Mutating a minibinder against peptide deformylase

The target is bacterial peptide deformylase: MILPVVKYGHPMLRQKGARIEKITPAVKKLIDDMLETMHAAAGVGLAAQQVGHALQLTVIDVRESKDRPSTLELKGKPAEVAGFMPLVLMNPEITPVGKPVAGAEGCLSFPEIYADIVRPESVDVVGMNEKGERIEFRCGGLLARAVQHERDHLRGILFIDRMSAETKKELKPPLDRLQTATKAALKKQDE

The starting minibinder is: SAEEILRELFRIFYRYLIFGNKPSAKRQLKKMKEFAEKNGIDLESVKFPKSSKSLSEYEEELEKQ

Predicted structure:
């Protein structure tokens, strides 16, 4: 099922996610719906908060983003990114590796808003997959950026929080308009 | 409205482009052209939000691969 994606101004985007301890039927269904929702919207990542659930759950798929390459290492050895996608990641913990790099980011909760965001070029990741298994990997490029972006969502942190002061000033009018529109839509639902 | 649908199709197109997914961007551009033709819309006359480029300019960039 394609789920509604909440937009900037919705309070769910600031909710910290609860840990997922068990892969229940409800969690399995949410994973499937999030994957379908992300792919239909041409997203490379989606967090549970964006579909109305305060859970430490994210889905990522970068396999078709060939002009923005990714790297993957499993057990210290290079591995194929395509075979690791789609990535279902729960309860992630991230350790930065490598130098900070700027790169373009967008978000399904911020239509038509894009910014260069500085992040570590690679990260070490520990989490749980859709089978309930512990996974551990190092990633770089677009995948590392996506993982960091989505982990931020699970903590109620948005990519606009990481913009330079110059970018914040530049994007303030469209961000204010989006927030106002979202709050108005929420108020109308309560009537 | 047909314009609201076309704007959403453009948002999808631009996400494919910005995330480096040129094959899907090309397919999405084709969908936009087909939708516009079916609805009698001249794509070159439509202003998409926050775009500095025409769709023809985007198409040319995609074909340079």
């Amino acid at each position: 099922m394609i789920l509604p994606v909440v937009k900037y101004g919705h309070p769910m985007l600031r909710q910290k996610g609860a840990r997922i301890e068990k892969i229940t039927p409800a969690v399995k269904k949410l994973i499937d719906d999030m994957l379908e929702t992300m792919h239909a919207a041409a997203g490379v990542g989606l967090a549970a908060q964006q579909v109305g659930h305060a859970l430490q759950l994210t889905v990522i798929d970068v396999r078709e983003s060939k002009d923005r390459p990714s790297t993957l290492e499993l057990k210290g050895k290079p591995a194929e990114v395509a075979g690791f996608m789609p990535l279902v990641l729960m309860n992630p913990e991230i350790t930065p590796v490598g130098k900070p790099v700027a790169g373009a980011e967008g978000c399904l909760s911020f239509p038509e808003i894009y910014a260069d965001i500085v992040r570590p070029e690679s990260v070490d990741v520990v989490g749980m997959n859709e089978k309930g298994e512990r996974i551990e990997f190092r990633c770089g490029g677009l995948l590392a950026r996506a993982v960091q972006h989505e982990r931020d969502h699970l903590r109620g942190i948005l990519f606009i929080d990481r913009m330079s002061a110059e970018t914040k000033k530049e994007l303030k009018p469209p961000l204010d308009r989006l927030q106002t529109a979202t709050k108005a839509a929420l108020k109308k639902q309560d009537e | 409205s047909a314009e609201e649908i076309l704007r959403e199709l453009f948002r999808i197109f631009y996400r494919y482009l910005i995330f480096g997914n040129k094959p899907s961007a090309k397919r999405q551009l084709k969908k936009m052209k087909e939708f516009a033709e079916k609805n009698g819309i001249d794509l070159e006359s439509v202003k998409f939000p926050k775009s500095s480029k025409s769709l023809s300019e985007y198409e040319e960039e995609l074909e340079k691969q």

Every structure and outcome here is a computed prediction, and none rests on measurement.

Is binding lower or higher after R11S, which replaces a first-helix arginine that lies against target Glu112 and forms a salt bridge with it? Lower, by prediction. The variant has no reliable placement on the target, so its contacts are unknown. Serine may be too small to replace what arginine supplies.

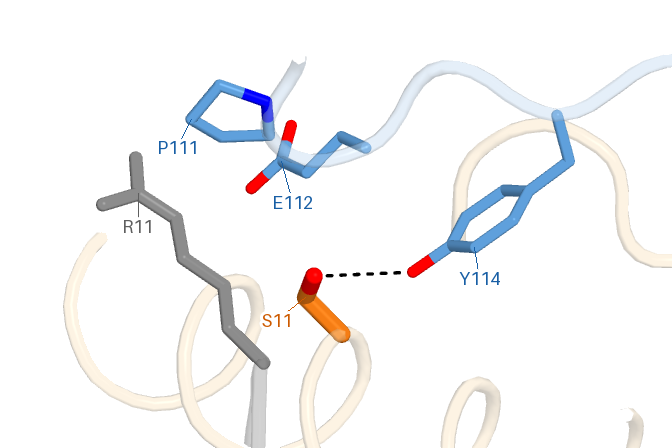
R11S is shown with the old side chain gray, the new one orange, and target Pro111, Glu112 and Tyr114 blue. In every panel, a dashed line is a polar contact in that particular model; the text follows the consensus of the predictions, so the two can differ.

Should R11F, which trades that same partner of target Glu112 for an aromatic ring, be avoided? Yes, predicted binding drops. No convincing complex emerges, suggesting that bulk alone cannot replace a polar interaction here.

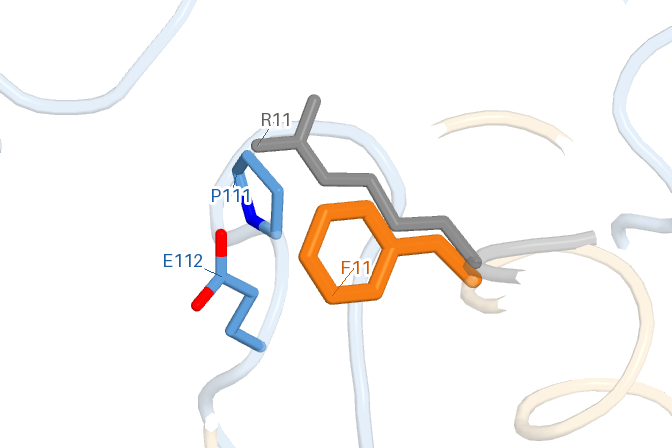
R11F is shown beside target Pro111 and Glu112.

Binder Ile18, late in the first helix, rests against target Tyr114. Should the I18Q variant bind worse than the working design? Yes, it is expected to. Its position on the target is uncertain, but a flexible, polar glutamine plausibly suits the tyrosine ring less well than a compact hydrocarbon does.

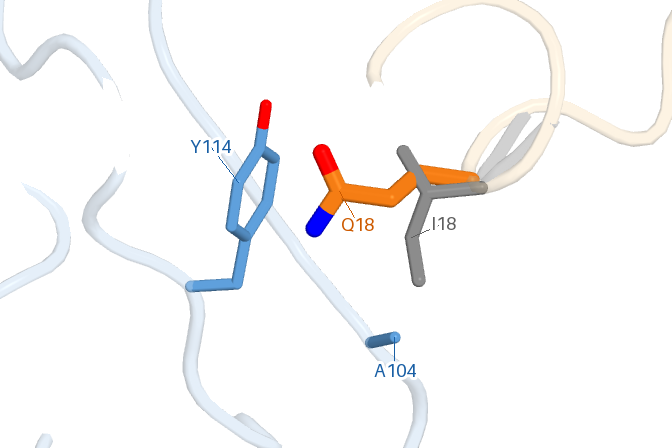
I18Q is overlaid on the earlier design's pose, with target Ala104 and Tyr114.

Can R11K, a milder change to the arginine paired with target Glu112, be made without losing binding? No, modelled binding falls. The binder cannot be placed with confidence even though lysine keeps the charge, so a positive charge alone appears insufficient here.

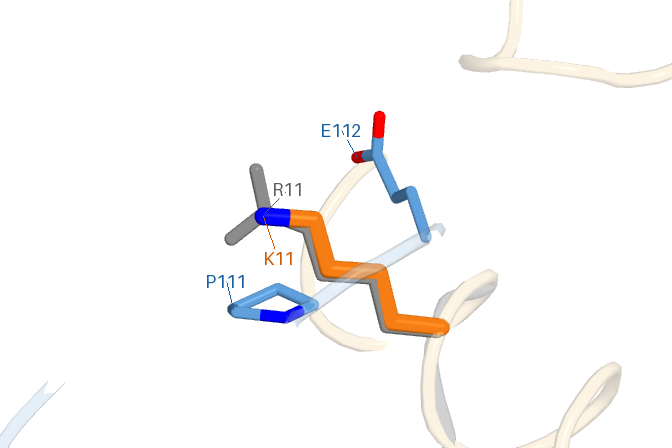
R11K is overlaid on the earlier design's pose, with target Pro111 and Glu112.

Binder Asn21, in the loop after the first helix, touches and hydrogen bonds to target Glu64. How does N21S affect binding? Negatively, in the prediction. No dependable arrangement is found, perhaps because serine is too short to keep that bond. The starting sequence remains the working design.

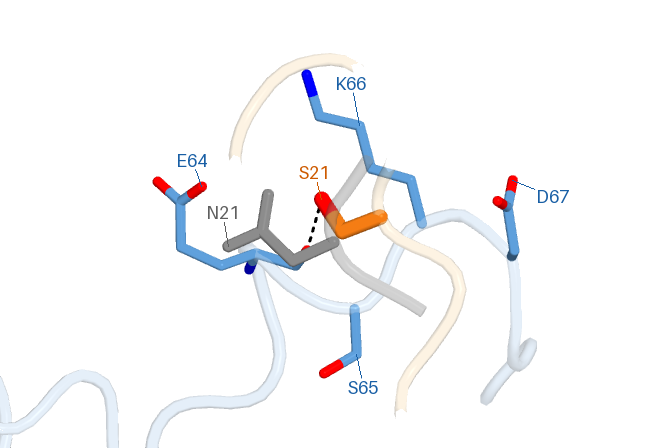
N21S is shown with target Glu64, Ser65, Lys66 and Asp67.

Binder Ile12, in the first helix, only grazes target Ala40, Ala41 and Ala42. Does I12K strengthen or weaken the complex? It greatly strengthens the predicted complex and joins the working design. Lys12 hydrogen bonds to the backbone of target Ala40 and lies against Ala42. A target helix ends here, and the exposed carbonyls typical of such ends probably welcome a long side chain with a positive tip.

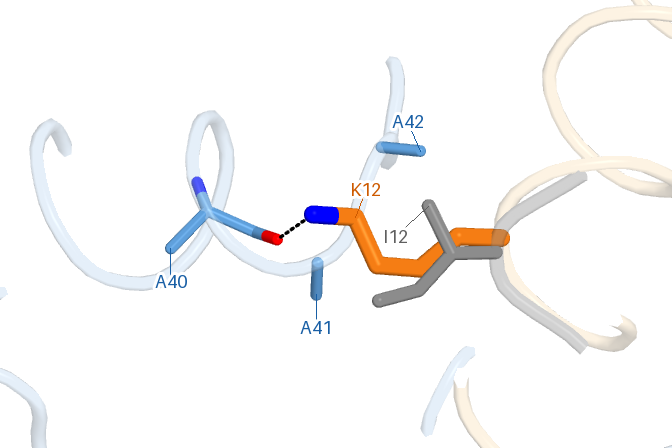
I12K is shown with target Ala40, Ala41 and Ala42.

Is binding lower or higher after K50R, which changes a binder loop lysine resting on target Glu112? It is predicted to be much lower. The charge survives, yet no trustworthy complex results. Arginine's broad tip may fit poorly, though there are no contacts to confirm this.

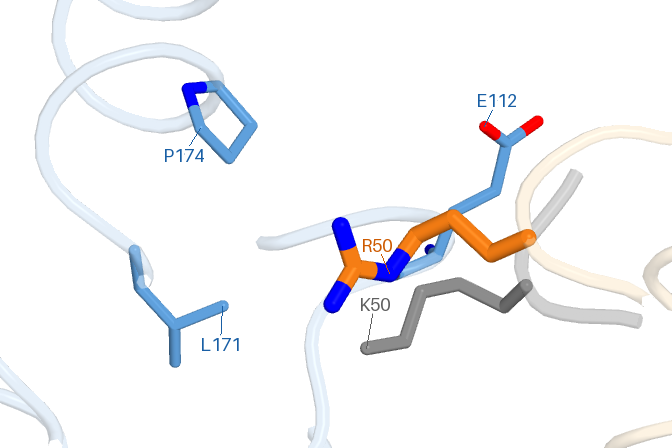
K50R is shown with target Glu112, Leu171 and Pro174.

Gln65, the binder's last residue, makes no lasting contact with the target. Should Q65R be avoided? Not necessarily, since computed binding is about the same. Arginine finds no steady partner either, which probably explains the indifference. The working design keeps Gln65.

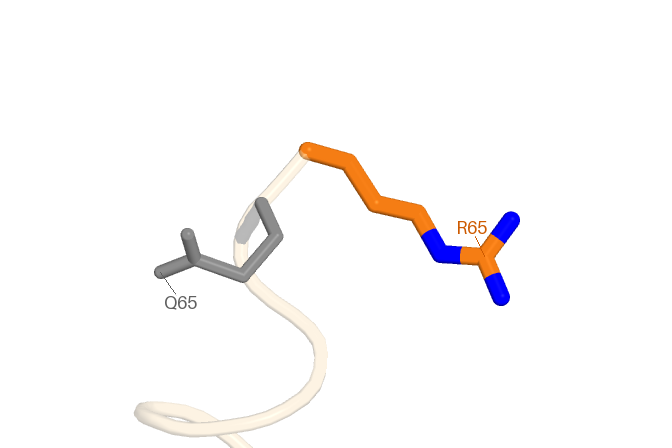
Q65R is shown with the old binder laid onto the new pose and no target residue near enough to draw.

Binder Arg15 reaches from the first helix to hydrogen bond with the backbone of target Ala41 and lean on Leu108. Should R15E bind worse than the working design? Yes, far worse, according to the prediction. The variant lacks a credible bound position. Glutamate is shorter, reverses the charge and cannot donate a hydrogen bond to a backbone carbonyl, any of which could matter.

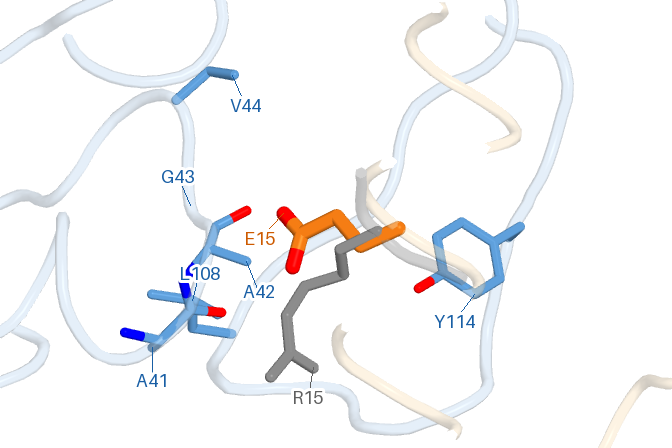
R15E is overlaid on the earlier design's pose, with target residues including Ala41, Leu108 and Tyr114.

Binder Gly20, just past the first helix, makes backbone-to-backbone hydrogen bonds with target Lys66 and Asp67. Can G20N be made without losing binding? No, expected binding falls sharply. How this variant would sit is unresolved. Glycine's flexibility and lack of a side chain may be what lets the two backbones meet.

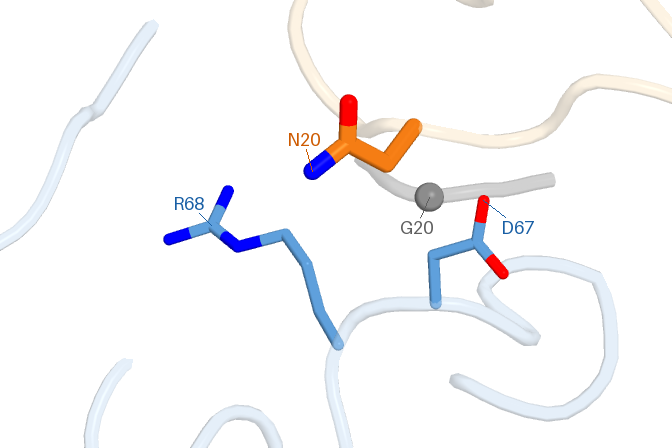
G20N is shown with target Asp67 and Arg68.

In the working design, Ile18 touches target Ala104 and Tyr114, and its backbone hydrogen bonds to target Arg68. How does I18F affect binding? Negatively, as modelled, so isoleucine stays. Phe18 touches target Ala104, Glu105 and Tyr114, and binder Phe19 gains contact with target Leu142. However, the Arg68 bond disappears, binder Gly20 loses its bonds to target Lys66 and Asp67, and binder Lys22 no longer rests against Asp67. The larger ring seems to gain local contact by displacing the neighboring loop.

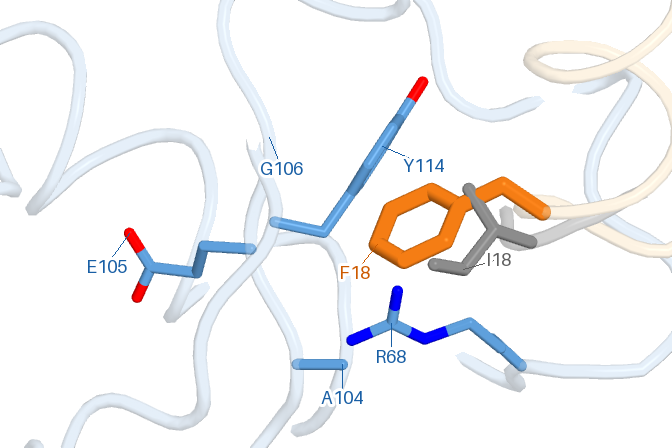
I18F is shown with target Arg68, Ala104, Glu105, Gly106 and Tyr114.

Binder Phe19 ends the first helix, lying against target Val44 and Gly106 while its backbone bonds to target Ser65. Does F19Y strengthen or weaken the complex? It strengthens the modelled complex and is carried forward. Tyr19 keeps the Val44 and Ser65 interactions and hydrogen bonds to the Gly106 backbone. The added hydroxyl likely supplies a polar anchor while preserving the ring's fit.

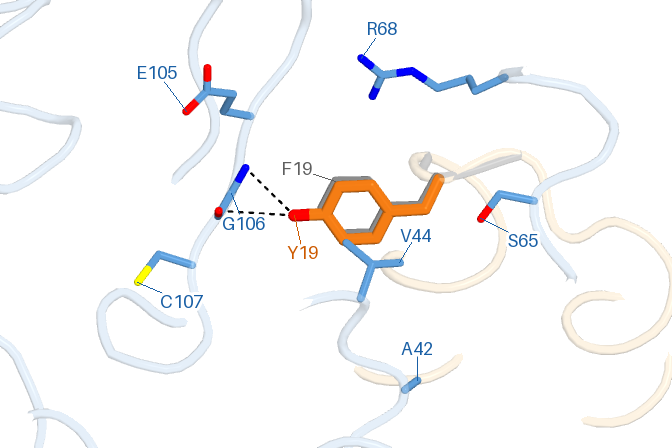
F19Y is shown with target residues including Val44, Ser65 and Gly106.

Binder Arg11 now touches target Pro111 and Glu112, forming a salt bridge with the latter, while Lys22 in the binder's second helix touches and pairs with target Asp67. Is binding lower or higher after R11D+K22R? Higher, by prediction, and both mutations enter the working design.

Asp11 stays against target Glu112 and hydrogen bonds to its backbone and to target Tyr114. Arg22 keeps the Asp67 salt bridge without the close packing. Elsewhere, binder Arg15 gains contact with Tyr114, and binder Lys50 leaves Glu112. Aspartate may offer an alternative to the original salt bridge that serine, phenylalanine and lysine do not. Those were tried in an earlier design, however, and this round cannot separate the effects of its two mutations.

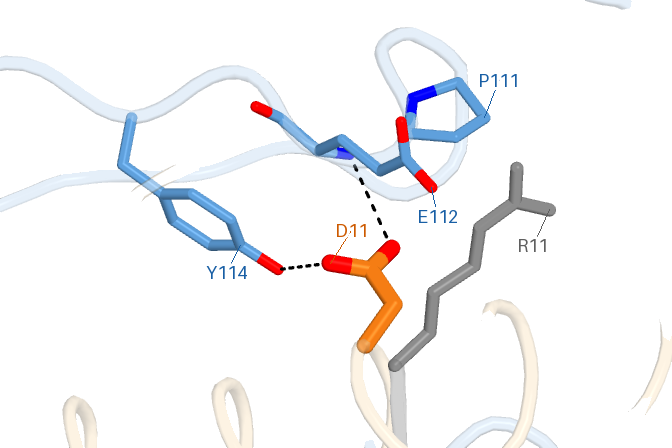
R11D is shown with target Pro111, Glu112 and Tyr114.

Binder Arg15 bonds to the backbone of target Ala41 and touches Leu108 and Tyr114, while binder Ile18 also touches Tyr114 and bonds through its backbone to target Arg68. Should R15Q+I18N be avoided? Yes, predicted binding drops steeply. No well-defined complex remains. The two amides probably cover Tyr114 and its surroundings poorly, in keeping with earlier losses at both positions, but the blame cannot be apportioned.

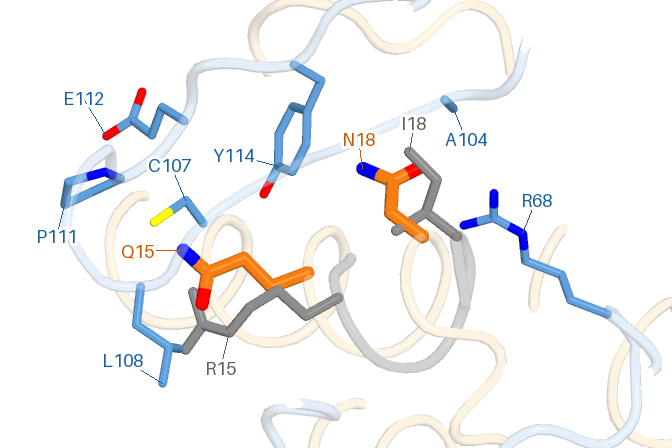
R15Q+I18N is shown with target residues including Arg68, Leu108 and Tyr114.

The binder's loop residue Lys50 now hydrogen bonds to the backbone of target Tyr114. Can K50Q be made without losing binding? Yes, binding is expected to improve, and the mutation is kept. Gln50 gives up that bond and settles against target Glu112 and Tyr114. A shorter, neutral side chain may fit this spot better than lysine or arginine.

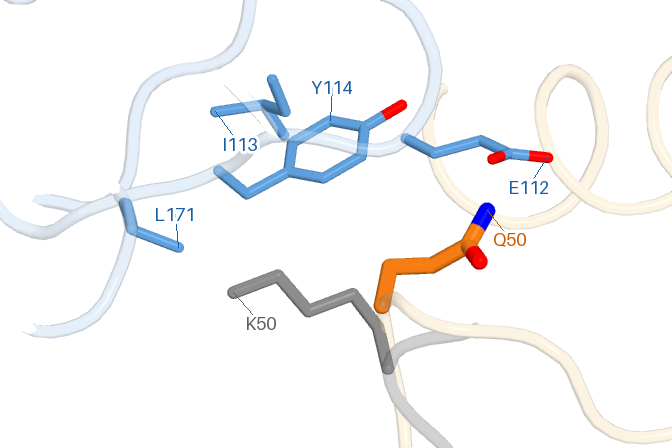
K50Q is shown with target Glu112, Ile113, Tyr114 and Leu171.

The best design overall carries R11D+I12K+F19Y+K22R+K50Q and is predicted to bind far better than the start, with a confidently modelled interface: SAEEILRELFDKFYRYLIYGNRPSAKRQLKKMKEFAEKNGIDLESVKFPQSSKSLSEYEEELEKQ

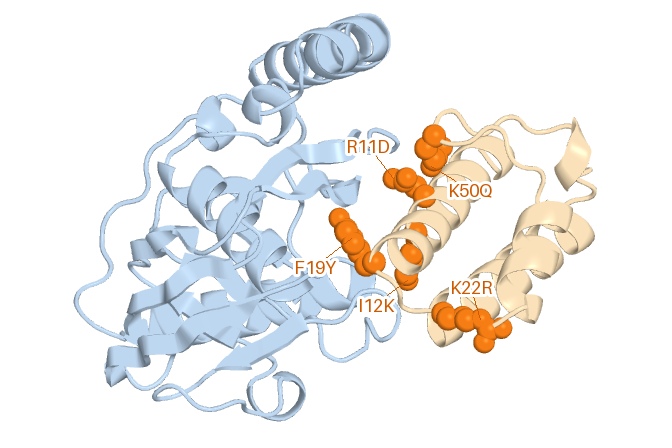
The final complex is shown with the target pale blue, the binder pale orange and the side chains that differ from the start as orange spheres.

For this target, the predictions favor a binder whose first helix combines hydrogen bonds to the target's backbone with close packing around target Tyr114. Long, positive donors at binder positions 12 and 15 reach the backbone of target Ala40 and Ala41, and tyrosine at 19 reaches that of target Gly106. Around Tyr114, the binder does best with a compact, hydrophobic Ile18, a neutral Gln50 and a hydrogen-bonding Asp11, the last tested only together with Arg22. In the binder's loop, Gly20 and Asn21 hold the target's Glu64 to Asp67 stretch.

The predictions argue against serine, phenylalanine or lysine at binder position 11, an acid at 15, an amide or a bulky ring at 18, asparagine at 20, serine at 21 and arginine at 50. They favor side chains with the right reach and shape, since even swaps that preserve charge can lose predicted binding.